Q: The target is an anti-sigma factor antagonist from Leptolyngbyaceae: MTTMQTFYPKRILSSSTTGDLLDGITRSLEAGIANILVDFQHVMFMDSTGLSALVVALKRVRAVNGRLALCHLNGQAYMVLEHSGLDKVFEIYEAPEGFDRALANSPGEPLAK

The starting antibody Fv, numbered sequentially along each chain, is: VH: QVQLKESGPGLVAPSQSLSITCTVSGFSLTSYDVNWVRQPPGKGLEWLGMISSDGSTYYNSALKSRLSISKDNSKSQVFLKMNSLHTDDTARYYCARSLLRVIDYWGQGTTLTVSS VL: DIQMTQSPASLSASVGETVTITCRASGNIDEVLAWYQQKQGKSPQLLVYYDFVRADGVPSRFSGSGSGTQYSLKINSLQPEDFGSYYCQHGYSYPLTFGGGTKLEIK

Predicted starting complex, target first:
């Protein structure tokens, strides 16, 4: 239950790149890997389309009792989350190790049937 | 404390032009977008357009030819102009702050009556 | 342009009941949907944004849900202060559009 799948969006998370991220996450969920990390280490810019894709991803992951986390947020991407109030909705870690520790301490929670 | 306040003429004759000023406080026009929304008496909300933090503008497709939105960042003011008024333009006009296309704070609104 | 179809246009319910208001978008809006409350004679106020996220200070009896083109606002255990009008709004693309509104009357 501590197995996770990490995704690395490209430098720009926007309408041209969000489809690949969502497809990848969906395939991971279909394969039974529901602990998902999105690592922003390469991301320089995220717009409202990128933000909405993260919300869609979160809902898809939660629908299968999984967990979605973000890490390595840069200043611009973090500012977008903070200003929209979504920094309080997502799990955010400085690095992947933060999510690894969180999964080990609190393995998945049940959802209502 | 975020506030927006609309100021306009109240009564205008048909075929003339409308000018409404939105004065904002508690935030910078370089950090947030401002939208114009109107509501005819007893009816729903209609988005008119917006000016973004960077100065880009977007307009309601049906009204685009009659609308102009501009701002003065140093005076914390946003301006709505609407030409060729007709009685169907009678409504309460709001300015409202947004970020990433989510409107979070609204002004009190100002009423415009278009009548001969 | 994306059109928002909101239903019902009016609704009458008693205190303590649970009500649901729906919005359908003419195209996919990727969860970029907000709900506003407008009390009689007042400006609209944000209740919910990005489908399910409650604005600060909004009671937990308000909840949003949906996906794709179909969205709902649910009000559990209706209170006297909840009467008024409710509007959905998509923020997926410009132009922004509102639903036609729902007038909620409390018996």
């Amino acid at each position: 239950m501590t197995t996770m799948q990490t995704f690395y969006p490209k430098r720009i998370l926007s309408s041209s790149t969000t489809g690949d991220l969502l497809d990848g996450i969906t395939r991971s969920l279909e394969a039974g890997i529901a602990n998902i990390l999105v690592d922003f280490q390469h991301v320089m810019f995220m717009d409202s389309t990128g933000l909405s894709a993260l919300v869609v991803a979160l809902k898809r992951v939660r629908a299968v009792n999984g967990r979605l986390a973000l890490c390595h947020l840069n200043g611009q991407a973090y500012m977008v989350l903070e200003h929209s109030g979504l920094d309080k909705v997502f799990e955010i870690y400085e690095a992947p190790e933060g999510f690894d520790r969180a999964l080990a301490n609190s393995p998945g929670e049940p959802l209502a049937k | 404390q975020v506030q927006l306040k609309e100021s306009g003429p109240g009564l205008v004759a048909p075929s003339q032009s409308l000018s409404i000023t939105c004065t904002v406080s508690g935030f910078s026009l370089t950090s947030y977008d401002v939208n114009w929304v109107r509501q005819p008496p007893g009816k729903g909300l209609e988005w008119l357009g917006m000016i973004s933090s960077d100065g880009s503008t977007y307009y309601n497709s049906a009204l685009k030819s009659r609308l102009s939105i501009s701002k003065d960042n140093s005076k914390s003011q946003v301006f709505l102009k609407m030409n060729s008024l007709h009685t169907d333009d009678t409504a309460r006009y709001y300015c409202a702050r947004s970020l990433l296309r989510v409107i979070d704070y609204w002004g009190q609104g100002t009423t415009l009556t278009v009548s001969s | 342009d994306i059109q928002m179809t909101q239903s019902p246009a009016s609704l009458s319910a008693s205190v303590g009941e649970t009500v649901t208001i729906t919005c359908r978008a003419s195209g996919n809006i990727d969860e970029v949907l907000a709900w506003y409350q407008q009390k009689q004679g007042k400006s609209p106020q944000l209740l919910v944004y990005y489908d399910f996220v409650r604005a600060d200070g909004v009671p937990s009896r308000f909840s949003g849900s949906g996906s794709g083109t179909q969205y709902s606002l649910k009000i559990n255990s209706l209170q006297p202060e909840d009467f008024g009008s409710y509007y959905c709004q998509h923020g997926y693309s410009y132009p922004l559009t509102f639903g036609g509104g729902t007038k909620l009357e409390i018996k």

A: All structures and outcomes here are predictions, and real binding may differ.

Q: What happens on changing VL tyrosine 50 to glutamine?

A: This CDR-L2 tyrosine rests against the target's Leu51, Ser52, Val55 and Leu86. The modelled interaction gets much weaker, and the antibody has no reliable placement. A smaller, polar amide probably covers this mostly hydrophobic patch poorly.

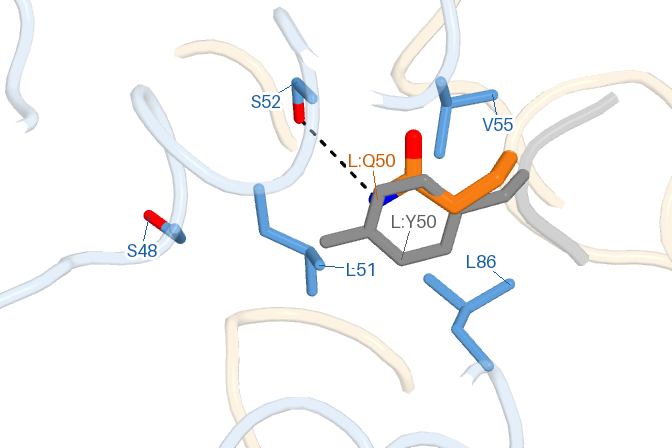
VL tyrosine 50 to glutamine, with the old side chain gray, the new one orange, and target residues including Leu51, Val55 and Leu86 blue. These views use one predicted model apiece and draw its polar contacts as dashes; the discussion ignores those that don't recur across predictions.

Q: What about VH leucine 99 to arginine with VL tyrosine 50 to isoleucine?

A: VH Leu99, in CDR-H3, touches the target's His83, while VL Tyr50 covers the patch just described. Again the modelled interaction is far weaker, with no dependable pose. Isoleucine may lack the ring's breadth, though the new charge could also be responsible.

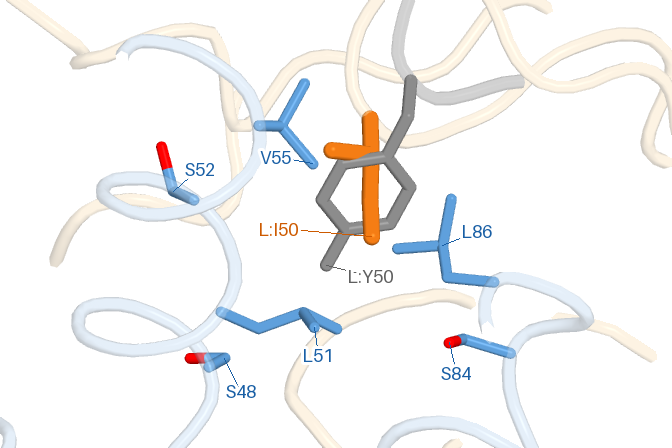
VL tyrosine 50 to isoleucine, beside target Leu51, Ser52, Val55 and Leu86.

Q: And VH leucine 99 to histidine, VL phenylalanine 52 to alanine and VL valine 53 to proline?

A: The leucine meets target His83. In CDR-L2, Phe52 lies against target Lys59 and Val89, and Val53 against target Leu86 and Val89. Together the changes greatly weaken the modelled interaction, leaving the pose uncertain. Alanine removes a large packing surface and proline may distort the loop, but their effects cannot be separated from the histidine's.

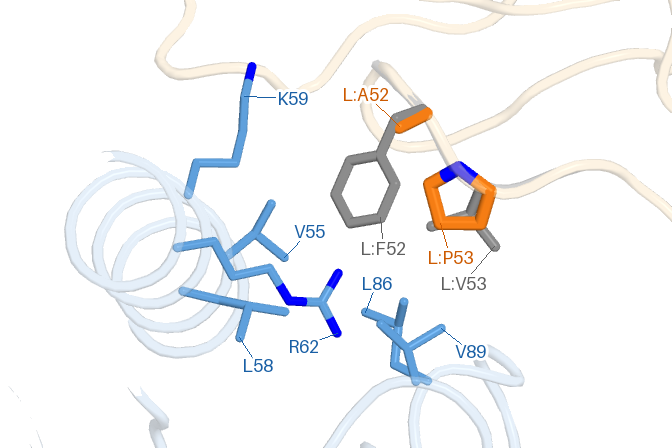
VL phenylalanine 52 to alanine and valine 53 to proline, overlaid on the earlier pose near target Lys59, Leu86 and Val89.

Q: How does a design fare with VH leucine 100 to valine, VL glutamate 31 to arginine and VL tyrosine 49 to isoleucine?

A: VH Leu100 contacts target Ser48. VL Glu31, in CDR-L1, touches target Val56 and forms a salt bridge with Lys59. The framework's VL Tyr49 lies against target Ser84 and Leu86, hydrogen bonding to the serine's backbone. The modelled interaction weakens sharply, and no trustworthy pose emerges. Any of the three could hurt: valine shortens the reach, arginine brings like charges together, and isoleucine has no hydroxyl.

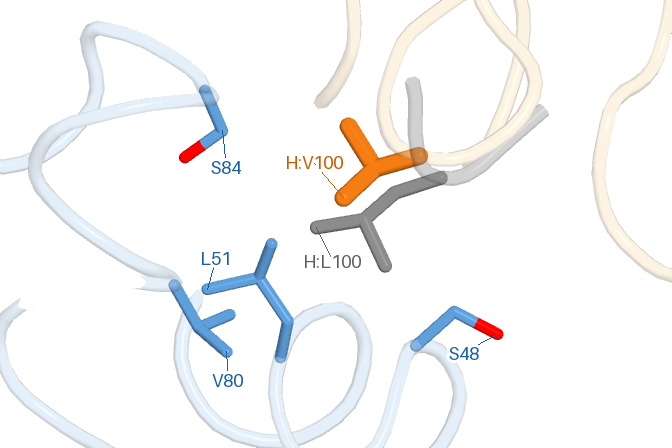
VH leucine 100 to valine, overlaid on the earlier pose near target Ser48, Leu51 and Val80.

Q: What does VH arginine 101 to phenylalanine do?

A: This CDR-H3 arginine hydrogen bonds to target Ser48. The modelled interaction gets weaker. Phenylalanine still touches the serine, but a nonpolar ring seems less suited to this spot than a flexible, charged chain.

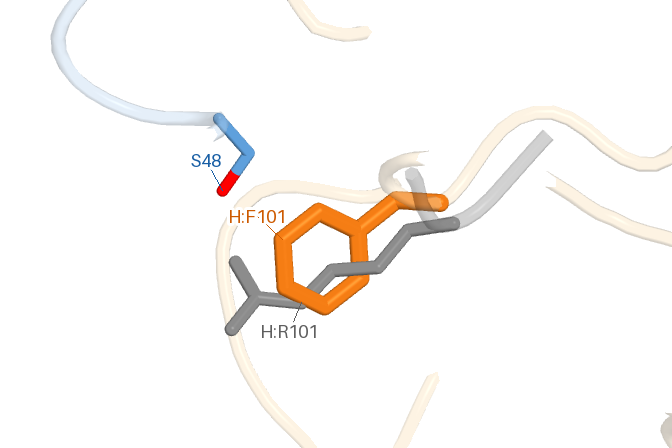
VH arginine 101 to phenylalanine, beside target Ser48.

Q: And VL tyrosine 92 to glycine?

A: This CDR-L3 tyrosine has no lasting contact with the target. The modelled interaction gets stronger, and this design becomes the incumbent. Glycine makes no steady contact either, so the contacts leave the gain unexplained.

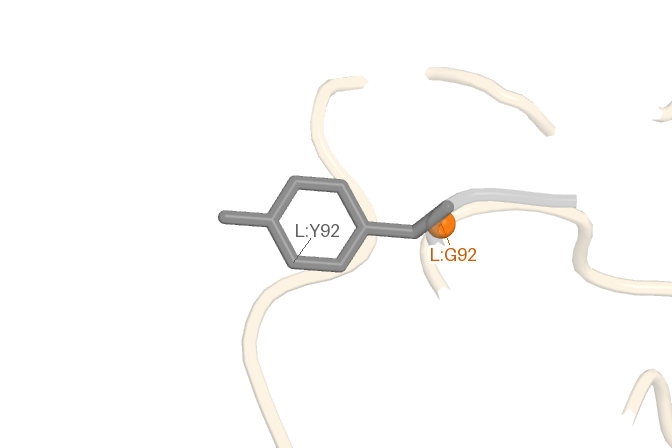
VL tyrosine 92 to glycine, with no target residue near enough to show.

Q: What follows from VH arginine 101 to lysine, VL glycine 91 to isoleucine and VL serine 93 to threonine?

A: In the incumbent, VH Arg101 only grazes target Ser48, and neither CDR-L3 residue has a steady target contact. The result is a weaker modelled interaction. Lysine also just brushes the serine and the other two gain no contacts, so the cause is unclear.

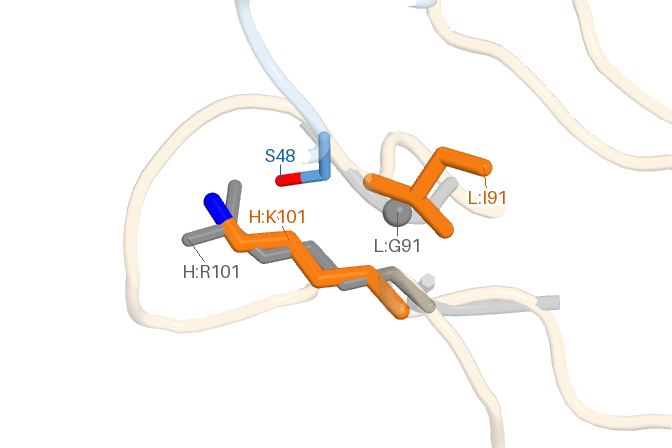
VH arginine 101 to lysine and VL glycine 91 to isoleucine, with target Ser48.

Q: How about VH arginine 101 to tyrosine?

A: The arginine has just that faint contact with target Ser48. With tyrosine, the modelled interaction weakens. The ring lies against the serine, as phenylalanine does, suggesting that aromatic bulk is unhelpful here even with a hydroxyl.

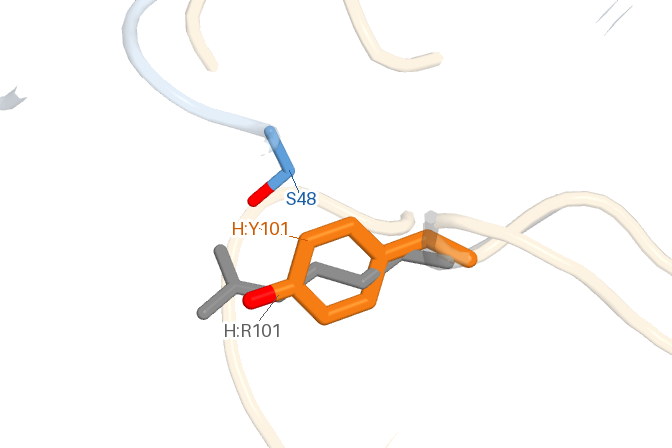
VH arginine 101 to tyrosine, next to target Ser48.

Q: What if VH arginine 101 to lysine is paired only with VL glycine 91 to isoleucine?

A: The arginine skims target Ser48, and the glycine has no regular partner on the target. This pair also weakens the modelled interaction. Their contacts are essentially unchanged, but the loss evidently does not require VL Thr93.

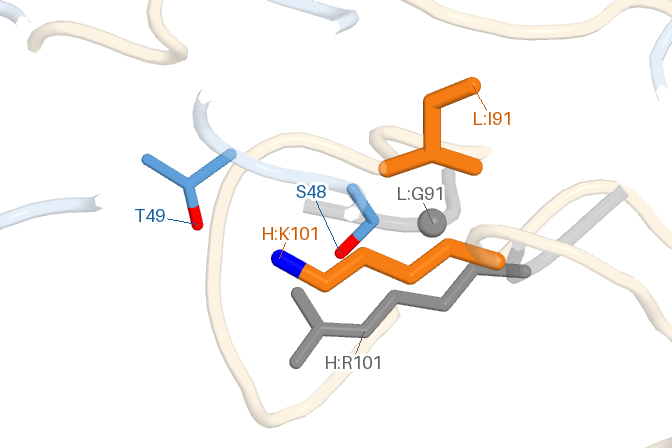
VH arginine 101 to lysine and VL glycine 91 to isoleucine, with target Ser48 and Thr49.

Q: And VH arginine 101 to lysine alone?

A: From the same light contact with target Ser48, the modelled interaction stays about level, so the incumbent stands. Lysine keeps that touch, along with the charge and flexibility. This implicates VL Ile91 in the losses of both designs containing it, perhaps because a branched side chain crowds the loop.

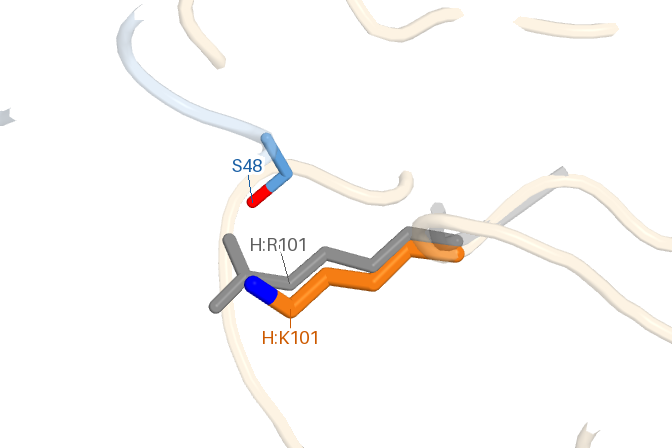
VH arginine 101 to lysine, near target Ser48.

Q: What comes of VH tyrosine 32 to phenylalanine, VH arginine 101 to lysine and VL phenylalanine 52 to tyrosine?

A: VH Tyr32, in CDR-H1, scarcely reaches target His83, VH Arg101 brushes target Ser48, and VL Phe52 lies against target Lys59 and Val89. The modelled interaction strengthens, and all three changes enter the incumbent.

VH Phe32 now rests on target His83, while VH Lys101 remains marginal. VL Tyr52 lies against target Val55 and Lys59 and hydrogen bonds to Arg62. Nearby, VH Leu100 gains target Asp47, VL Asp30 gains target Thr49, VL Val53 trades target Val89 for Val55, and VL Glu31 loses its salt bridge. Since lysine alone is neutral, the aromatic changes are the likelier contributors, in unknown shares.

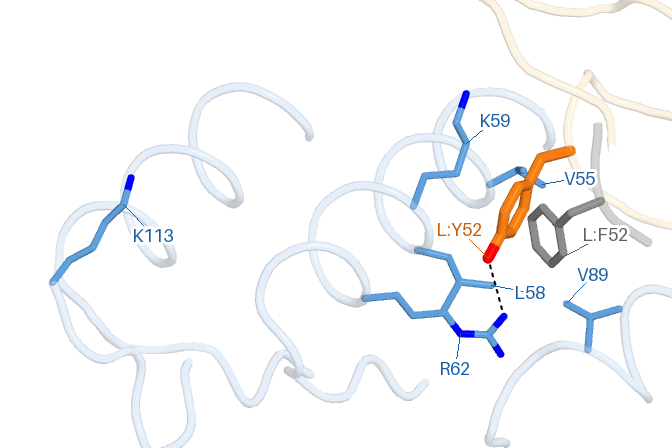
VL phenylalanine 52 to tyrosine, among target Val55, Lys59, Arg62 and Val89.

Q: What about VL tyrosine 49 to leucine with VL tyrosine 50 to leucine?

A: VL Tyr49 hydrogen bonds to the backbone of target Ser84 and touches Leu86, while VL Tyr50 covers target Leu51, Ser52, Val55 and Leu86. The modelled interaction becomes far weaker, with no reliable pose. Hydrophobicity alone apparently cannot replace the two rings and their hydroxyls.

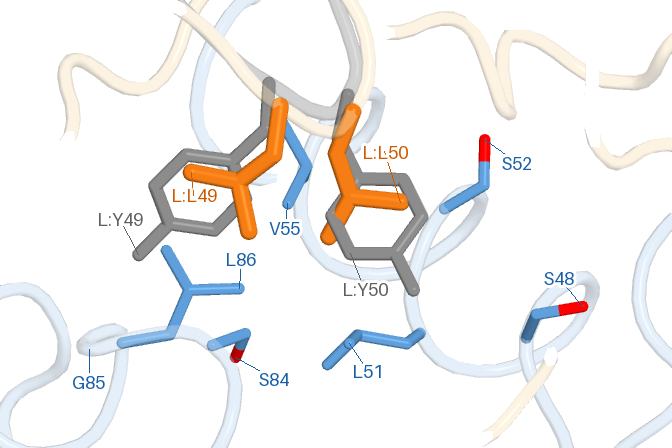
VL tyrosines 49 and 50 to leucine, facing target Leu51, Val55, Ser84 and Leu86.

Q: And VH leucine 100 to isoleucine?

A: The leucine nestles among target Asp47, Ser48, Leu51 and Val80. A much weaker modelled interaction results, and the antibody's placement becomes uncertain. The two side chains are isomers, so shape probably matters: isoleucine branches nearer the backbone, as does the valine tried earlier.

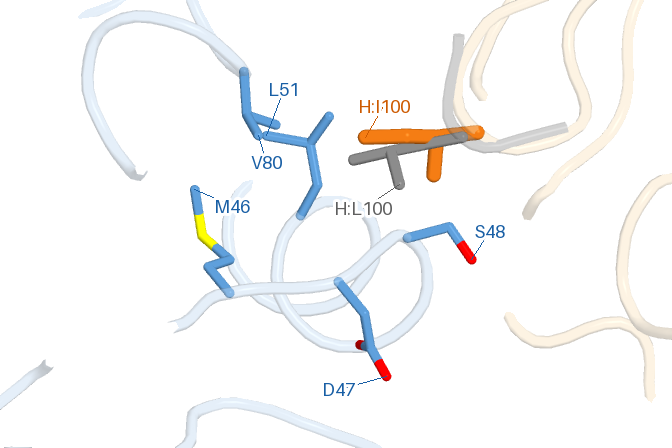
VH leucine 100 to isoleucine, among target Asp47, Ser48, Leu51 and Val80.

Q: How do VH leucine 99 to tyrosine and VL aspartate 56 to leucine turn out?

A: VH Leu99 now touches target Val80 and His83, and VL Asp56, in CDR-L2, forms a salt bridge with target Lys88. The modelled interaction gets stronger, making this the incumbent. VH Tyr99 keeps both contacts and adds target Ser84, although VH Leu100 loses target Val80. VL Leu56 has no steady contact. Broader coverage of the helix by the ring could explain the gain, but this design does not isolate it.

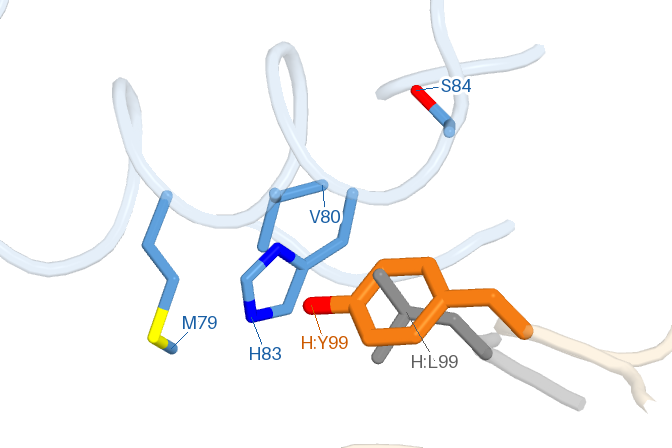
VH leucine 99 to tyrosine, against target Val80, His83 and Ser84.

Q: What happens with VH tyrosine 99 to leucine and VL tyrosine 52 to phenylalanine?

A: VH Tyr99 spans target Val80, His83 and Ser84. VL Tyr52 lies along target Val55, Leu58 and Lys59 and hydrogen bonds to Arg62. The modelled interaction weakens greatly. Leucine keeps only His83 and phenylalanine only Val55 and Lys59, while VL Val53 loses target Val55. VL Glu31 regains its salt bridge to target Lys59, which apparently cannot make up for these losses.

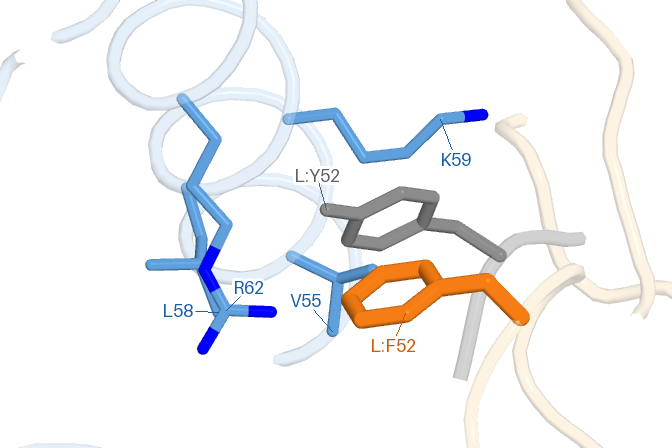
VL tyrosine 52 to phenylalanine, beside target Val55, Leu58, Lys59 and Arg62.

Q: And VH tyrosine 99 to alanine, VH leucine 100 to phenylalanine and VL aspartate 30 to glycine?

A: VH Tyr99 covers target Val80, His83 and Ser84, VH Leu100 touches target Ser48, and the backbone of VL Asp30 hydrogen bonds to target Ser52. Here the modelled interaction is much weaker. Alanine retains only His83, phenylalanine adds target Met79 and Val80, and glycine preserves the backbone bond. VL Tyr52 swaps its bond to target Arg62 for one to the Val55 backbone. Moving the ring along CDR-H3 may fit poorly, though no single change can be blamed.

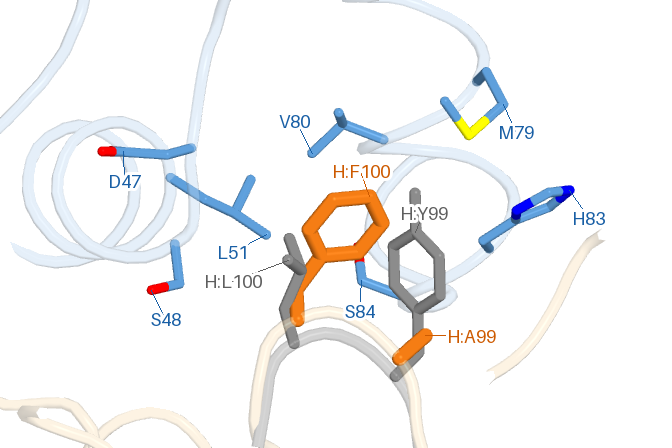
VH leucine 100 to phenylalanine and tyrosine 99 to alanine, near target Ser48, Met79, Val80 and His83.

Q: What does VH tyrosine 99 to leucine do by itself?

A: The tyrosine contacts target Val80, His83 and Ser84, and without it the modelled interaction gets weaker. Leucine reaches only His83, VH Leu100 picks up target Val80, and VL Tyr52 again trades target Arg62 for the Val55 backbone. This supports a real contribution from the ring in the model. The loss is milder than when VL Phe52 accompanies it, suggesting that the VL Tyr52 hydroxyl helps too.

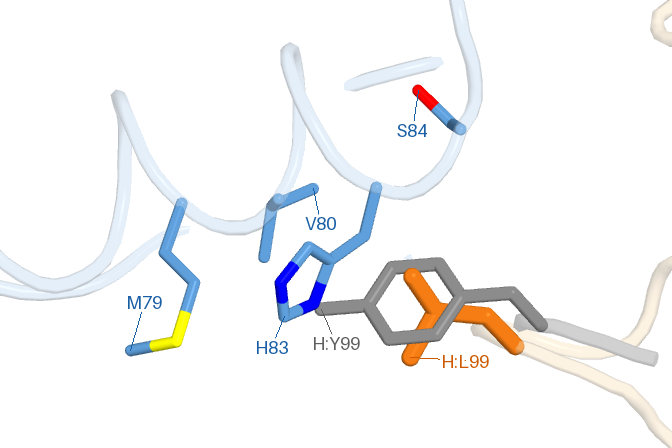
VH tyrosine 99 to leucine, by target Val80, His83 and Ser84.

Q: What about VH phenylalanine 32 to tyrosine, VL glutamate 31 to aspartate and VL tyrosine 52 to phenylalanine?

A: VH Phe32 rests on target His83, VL Glu31 touches target Val56, and VL Tyr52 bonds to target Arg62 while lying along Val55, Leu58 and Lys59. The combination weakens the modelled interaction. Both new rings keep their packing, and aspartate forms a salt bridge with target Lys59 in place of the Val56 contact. The Arg62 bond disappears, and VL Val53 loses target Val55. The missing hydroxyl is a plausible cause, though not isolated.

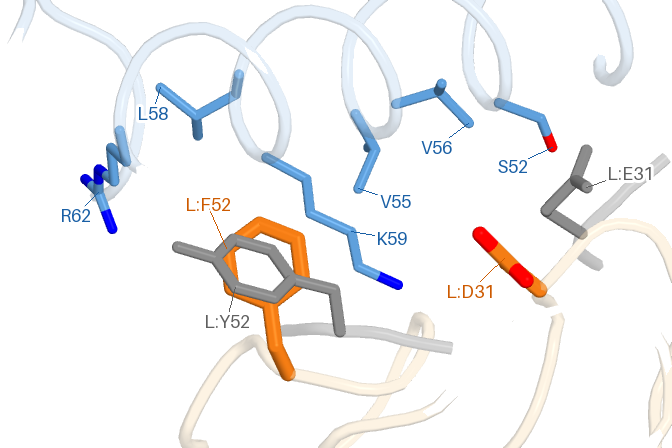
VL tyrosine 52 to phenylalanine and glutamate 31 to aspartate, near target Val55, Val56, Lys59 and Arg62.

Q: Which design is best overall?

A: The incumbent, carrying VH Phe32, Tyr99 and Lys101 with VL Tyr52, Leu56 and Gly92. Its modelled interaction is far stronger than the starting design's, and its interface is confidently predicted.

Its sequence is: VH: QVQLKESGPGLVAPSQSLSITCTVSGFSLTSFDVNWVRQPPGKGLEWLGMISSDGSTYYNSALKSRLSISKDNSKSQVFLKMNSLHTDDTARYYCARSYLKVIDYWGQGTTLTVSS VL: DIQMTQSPASLSASVGETVTITCRASGNIDEVLAWYQQKQGKSPQLLVYYDYVRALGVPSRFSGSGSGTQYSLKINSLQPEDFGSYYCQHGGSYPLTFGGGTKLEIK

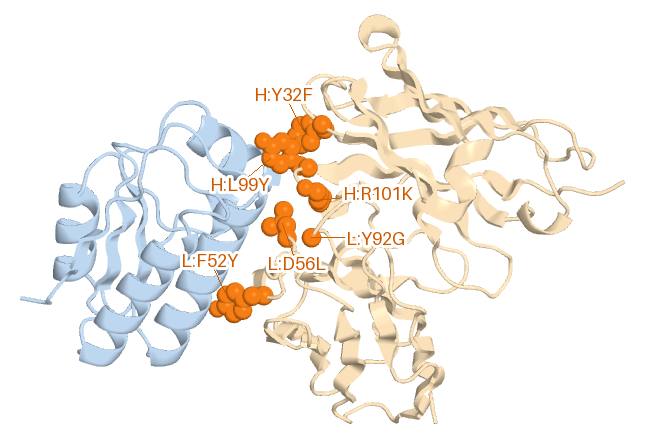
The final complex, with the target pale blue, the binder pale orange and side chains that differ from the start as orange spheres.

Q: What does this target want from a binder?

A: The predictions favor aromatic and hydrophobic cover over a largely helical surface. VL Tyr50 covers target Leu51, Ser52 and Val55, VL Tyr49 bonds to the target's Ser84 backbone, and VL Val53 meets target Val55, Leu86 and Val89. Tyrosine appears preferable at VL 52, where it can reach target Arg62. In VH, they favor tyrosine at 99, joined by Phe32 against target His83, leucine at 100 by target Ser48, and arginine or lysine at 101. Target Lys59 is held throughout the starting and best designs by a salt bridge from VL Asp51 and a bond to the VL Gly66 backbone, though neither position is varied.

The predictions argue against replacing VL Tyr50, shrinking VH Tyr99, branching near the backbone at VH 100, and rings at VH 101. They also favor glycine at VL 91 and 92, for reasons the contacts do not reveal.